# Changing a minibinder against the transcriptional regulator EmrR

The target is EmrR, a MarR/EmrR family transcriptional regulator from Caudoviricetes.

Target sequence: MITITKPVFSDNAKKVLKHLQENQGKDETFKDIAKAVHLTDKATNCIITSSLVRKGYAVRELQPDGGTNFIRLTDEGMKVDPEITVTYTK

Starting binder: MIEKILEELKGMFDDDVFEELKELVLSGNVSKSEFHKVLKKWGMSEVFKEVDSVVDELKAINQ

The predicted pose of the binder on its target:
Amino acid sequence: MITITKPVFSDNAKKVLKHLQENQGKDETFKDIAKAVHLTDKATNCIITSSLVRKGYAVRELQPDGGTNFIRLTDEGMKVDPEITVTYTK
Amino acid sequence: MIEKILEELKGMFDDDVFEELKELVLSGNVSKSEFHKVLKKWGMSEVFKEVDSVVDELKAINQ
Repeated sequence: MITITKPVFSDNAKKVLKHLQENQGKDETFKDIAKAVHLTDKATNCIITSSLVRKGYAVRELQPDGGTNFIRLTDEGMKVDPEITVTYTK
Repeated sequence: MIEKILEELKGMFDDDVFEELKELVLSGNVSKSEFHKVLKKWGMSEVFKEVDSVVDELKAINQ
């Protein structure tokens, strides 16, 4: 029996998610988040898209100017433990 | 050098998306068109420009 345990979130995804959970209510673009967590804009936008928005943990809130998006956690994103793992047996 | 770029990609995506992009790199199918196909499959058209930057880095290695 082989048990395999993997993190659900990569190291960078954990950093971004933890930041958003600790700073709920702040108006932050992905560039603001990138600066706060010390990642490149490129990596941060990709992480937000692939790990958070795509999976239902965050949304982009388009502002009235039509060009600015603030990143917001969904209810699921507020509750999820960044350290969760998935375990399966082969 | 390729290993550094693969680590950059790994830091940018979920494991499932990363594994498909990694396969493109390792098989030599390094083009913006192929990378965009993978991104479209996963609903990630928002980040085409970011991935174009990585493809350009990969192409620079083959000079």

Every structure and binding effect described here is a computational prediction, not a measurement.

## Step 1: W42F

Per the model, W42F probably boosts affinity for the target by a large margin. In the binder's third helix, both the old and new rings pack against target R54, and binder E46 gains a salt bridge to target R60. The smaller ring may let the neighboring loop settle more favorably. This variant becomes the template, the design that receives the next change.

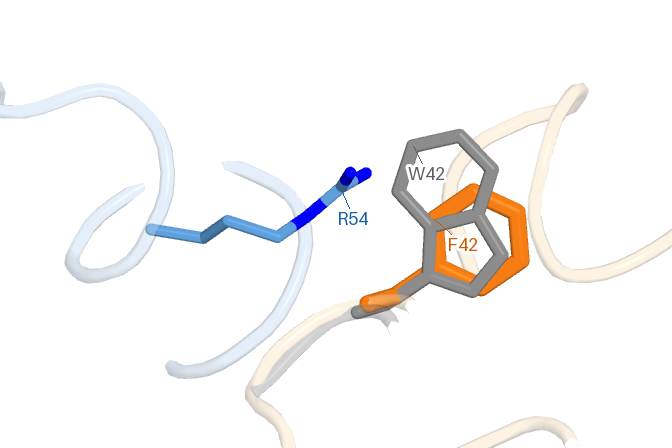
W42F beside target R54, with the old side chain gray, the new one orange and target residues blue. Only one of the repeated predictions is pictured each time, with dashes for its possible hydrogen bonds; a bond that most other predictions lack is treated as absent in the text.

## Step 2: M12Q/V47G

The M12Q/V47G variant is predicted to perform far worse than the template. No reliable binding pose emerges. In the template, first-helix M12 rests against target K42, A43 and C46, and loop residue V47 against target N45, C46 and T49. Making one polar and deleting the other's side chain plausibly strips away hydrophobic contact around C46.

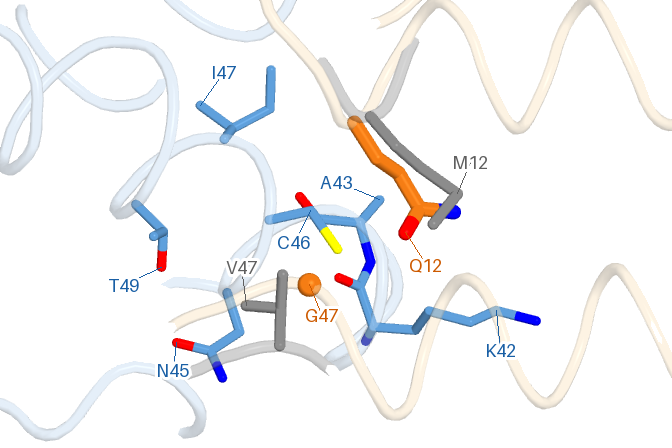
M12Q/V47G laid onto the template's pose, near target K42, A43, N45, C46, I47 and T49.

## Step 3: M12E

For the M12E variant, binding probably deteriorates. Glutamate keeps the contact with target A43 and the backbone hydrogen bond to I47, and adds a backbone hydrogen bond to S50, but stops packing on K42 and C46. Binder E8 and S53 also lose target K42, and binder G11 loses target N12. A charge seems poorly suited to this partly nonpolar site.

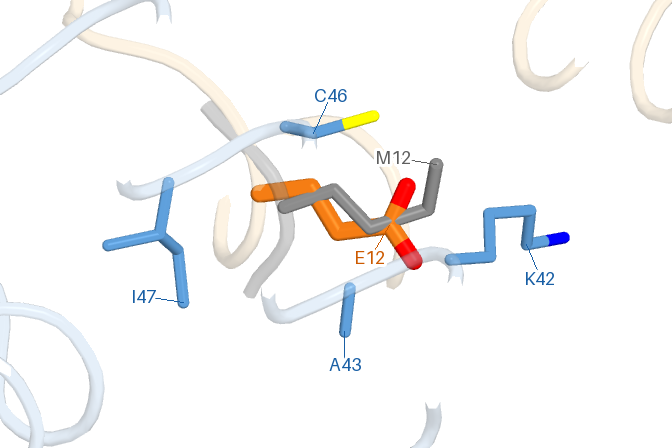
M12E with target K42, A43, C46 and I47.

## Step 4: D14N/V47L

If D14N/V47L is introduced, binding is expected to weaken sharply. The model cannot place this variant with confidence. The binder's loop residue D14 normally hydrogen-bonds to target S50 and S51 and forms salt bridges with R54 and K55. Neutral asparagine cannot supply that charge, though the bulkier leucine at binder position 47 may share the blame.

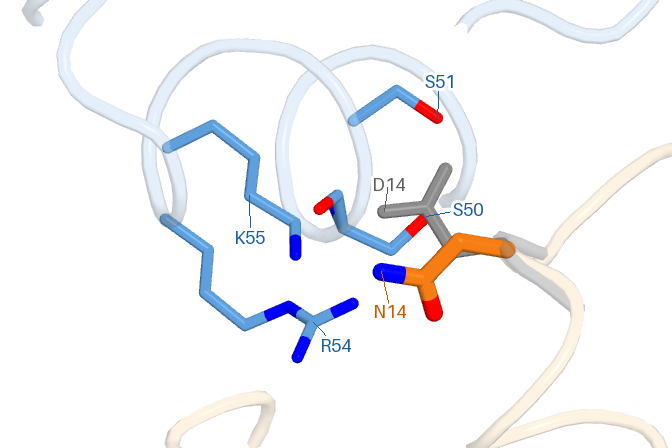
D14N laid onto the template's pose, near target S50, S51, R54 and K55.

## Step 5: F42L

Placed in the template, F42L shifts predicted binding unfavorably. Leucine only grazes target R54, where phenylalanine packs against it. A flat aromatic face probably suits arginine better than a short, branched chain does, so F42 stays.

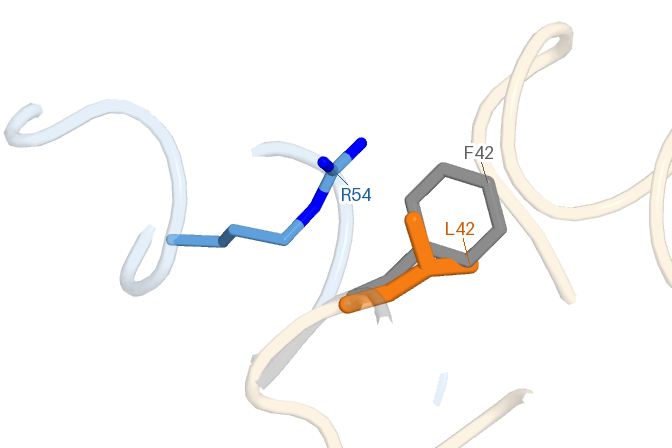
F42L beside target R54.

## Step 6: F13T/D14T

According to the model, F13T/D14T probably lowers affinity greatly. No dependable pose remains. The pair removes the binder loop's ring that lies against target C46, along with the charge facing target R54 and K55. Either loss could account for the result.

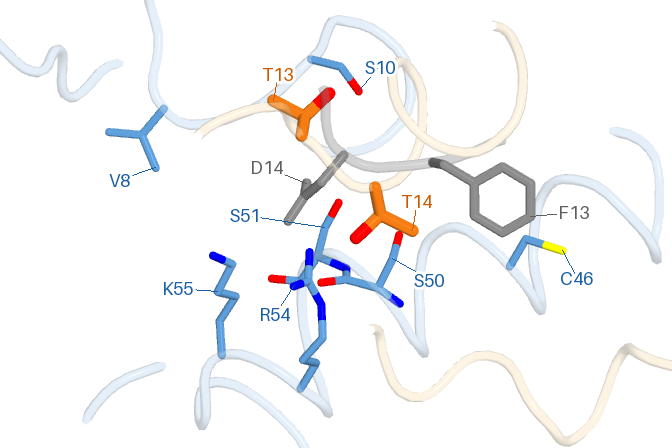
F13T/D14T laid onto the template's pose, near target C46, S50, S51, R54 and K55.

## Step 7: M12F/V47I

Against the target, the M12F/V47I variant is predicted to do worse than the template. Both new residues keep their predecessors' packing partners around target C46, while binder F12 gains a backbone hydrogen bond to target S50 and binder D14 loses its own. The extra bulk may nudge the backbone, but the contacts do not clearly explain the decline.

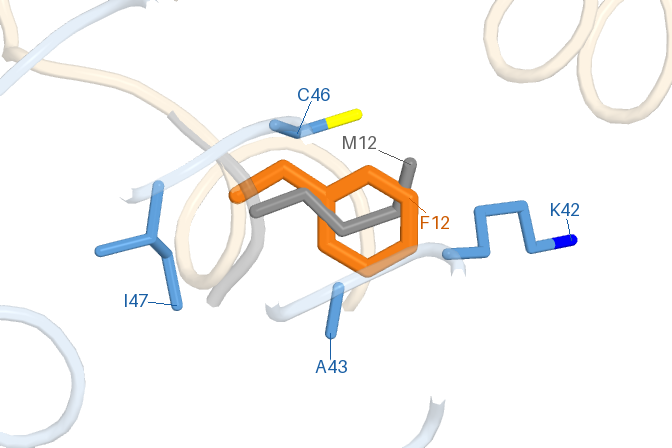
M12F with target K42, A43, C46 and I47.

## Step 8: F13Y/D15S

With F13Y/D15S, binding probably deteriorates severely. The variant has no trustworthy pose. Tyrosine adds a hydroxyl to the ring that packs on target C46, and serine removes the salt bridge from D15, in the binder's second helix, to target K6. Their separate costs are unknown.

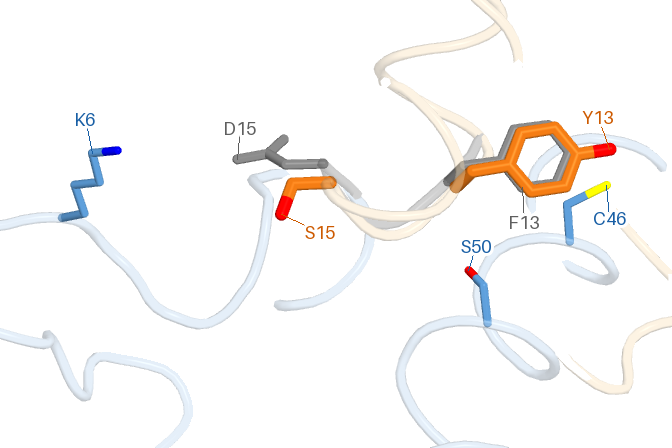
F13Y/D15S with target K6, C46 and S50.

## Step 9: D15E/S45K

Introducing D15E/S45K is expected to improve binding. Binder E15 preserves the salt bridge to target K6, while loop position 45 makes no lasting target contact as serine or lysine. Glutamate's longer reach might help, but the contacts cannot assign the gain to either change. Both enter the template.

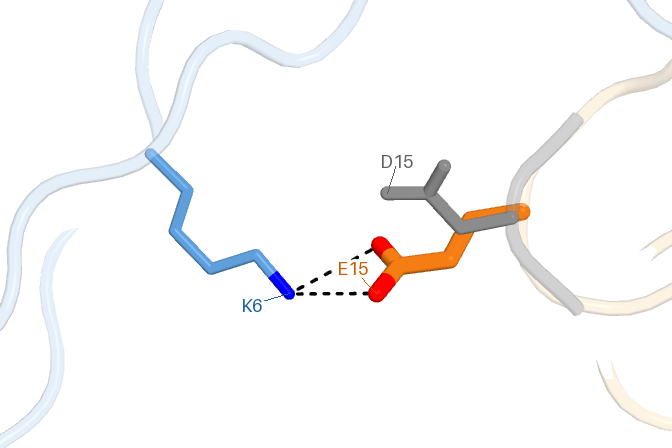
D15E beside target K6.

## Step 10: E50R

E50R shifts predicted binding in a strongly unfavorable direction. The model finds no convincing pose. E50, in the binder's fourth helix, packs against target K42, N45 and C46 and hydrogen-bonds to N45. Arginine puts a larger, positive side chain beside that lysine, so repulsion and crowding are both plausible causes.

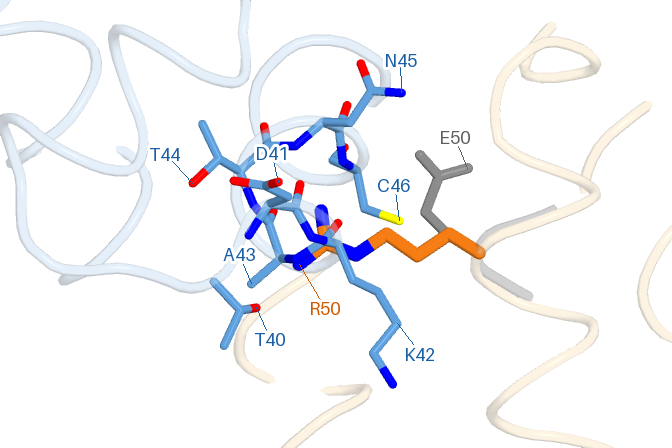
E50R laid onto the template's pose, near target K42, N45 and C46.

## Step 11: V30D/V51M

Per the model, V30D/V51M probably raises affinity. Neither binder position, 30 in a loop or 51 in the fourth helix, touches the target consistently before or after. The contacts therefore offer no explanation, although an effect on the binder's own fold is possible. The template takes on both changes.

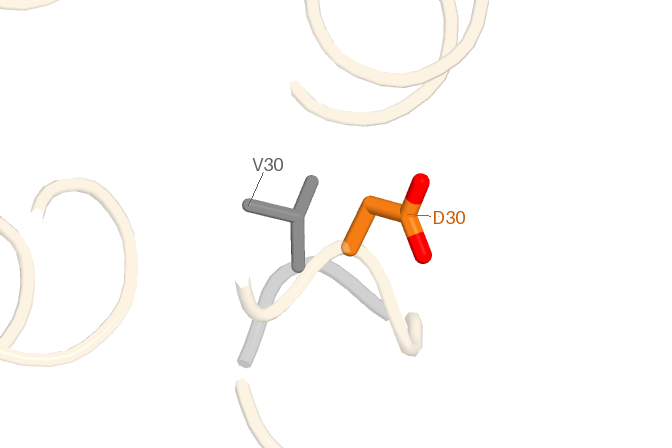
V30D, with no target residue close enough to draw.

## Step 12: E46D

The E46D variant is predicted to perform on par with the template. The shorter loop residue keeps the salt bridge to target R60 but trades packing there for packing and a hydrogen bond with target T49. Binder V47 meanwhile loses T49. Gains and losses appear to cancel, and the template keeps E46.

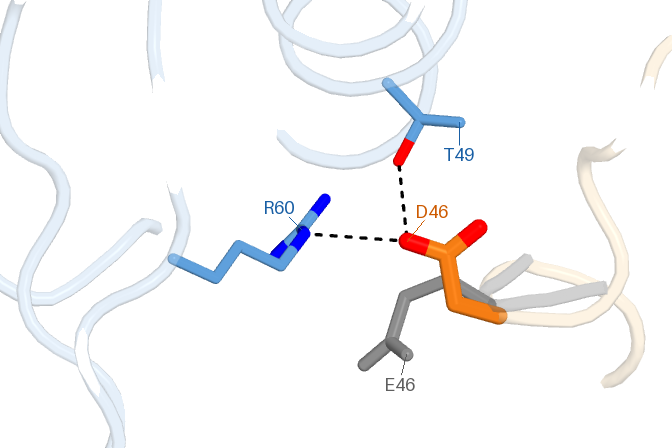
E46D with target T49 and R60.

## Step 13: D16S

For the D16S variant, binding probably persists about unchanged. In the binder's second helix, a salt bridge to target R54 gives way to a hydrogen bond with the same arginine. A neutral polar group seems sufficient here, but with no clear gain, D16 stays.

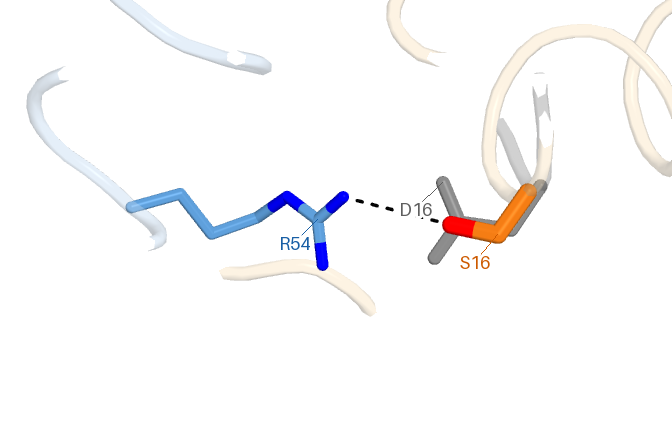
D16S beside target R54.

## Step 14: E15T/V47L

If E15T/V47L is introduced, binding is expected to weaken. Binder T15 gives up the salt bridge to target K6, and L47 keeps target C46 and T49 but loses N45. Binder E46 and E50 also stop packing on target R60 and N45, respectively. The missing charge, a poorer fit for leucine, or both may be responsible.

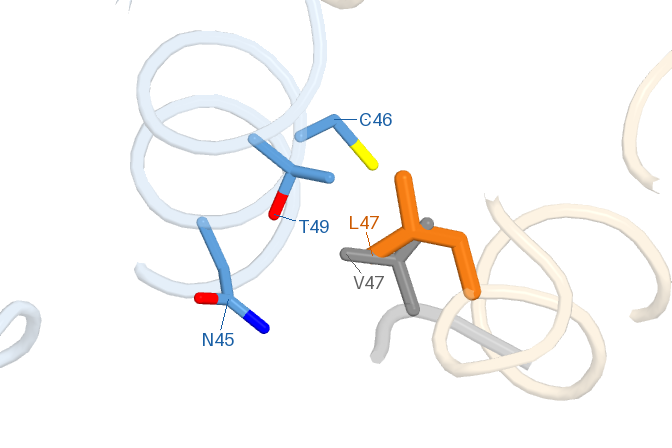
V47L with target N45, C46 and T49.

## Step 15: D14E

D14E moves predicted binding unfavorably. Glutamate still hydrogen-bonds to target S50 and S51, and now packs on K55, but the salt bridges to R54 and K55 vanish. Binder M44 also loses contact with target R54. Since the charge is the same, aspartate's shorter length appears to be what positions the carboxylate well.

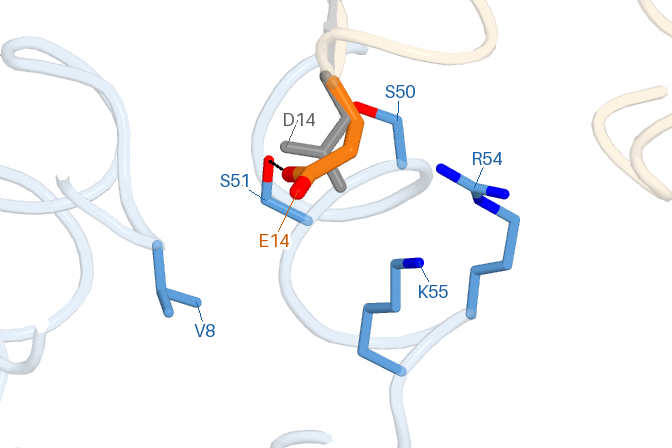
D14E with target S50, S51, R54 and K55.

## Step 16: M12V/D14L

The model suggests that M12V/D14L lowers affinity drastically. No credible pose survives. Valine lacks methionine's reach toward target K42, A43 and C46, and leucine offers nothing polar to target S51, R54 or K55. Both could contribute, and the template stays as it is.

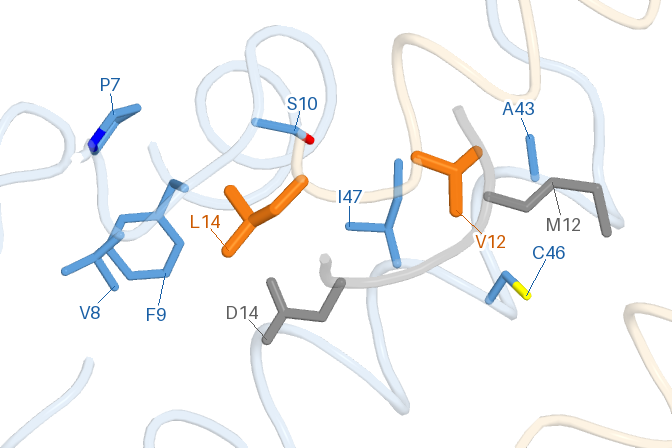
M12V/D14L laid onto the template's pose, near target V8, A43, C46 and I47.

## What this target wants from a binder

The best design is the template from step 11, carrying D15E/V30D/W42F/S45K/V51M. Its interface is modelled with confidence, and it is predicted to bind far better than the starting binder.

Final binder: MIEKILEELKGMFDEDVFEELKELVLSGNDSKSEFHKVLKKFGMKEVFKEMDSVVDELKAINQ

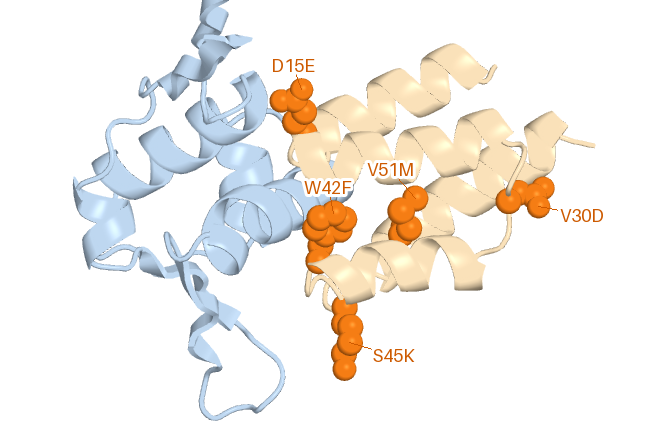
The final complex, with the target pale blue, the binder pale orange and side chains that differ from the start as orange spheres.

The predictions favor a hydrophobic center, with binder M12, F13 and V47 gathered around target C46. Variants with polar or differently shaped residues there all fare worse, although only M12E is tested alone. Against target R54, binder position 42 prefers phenylalanine to tryptophan or leucine, with binder M44 packing alongside.

Around this center, the predictions favor acidic side chains facing the target's positive charges. Binder position 14 wants aspartate specifically, for target S51, R54 and K55. Binder E50 lies beside target K42, which binder E8, S53, V54 and E57 also contact, though those are never varied. An acid at binder position 15 maintains the link to target K6. There is some latitude at binder position 46, which accepts either acid opposite target R60, and at 16, which tolerates serine.

The predictions argue against a charge at binder position 12, arginine at 50, and lengthening or neutralizing D14. They support keeping S45K and V30D/V51M, but these have no steady target contact and their individual contributions remain unknown.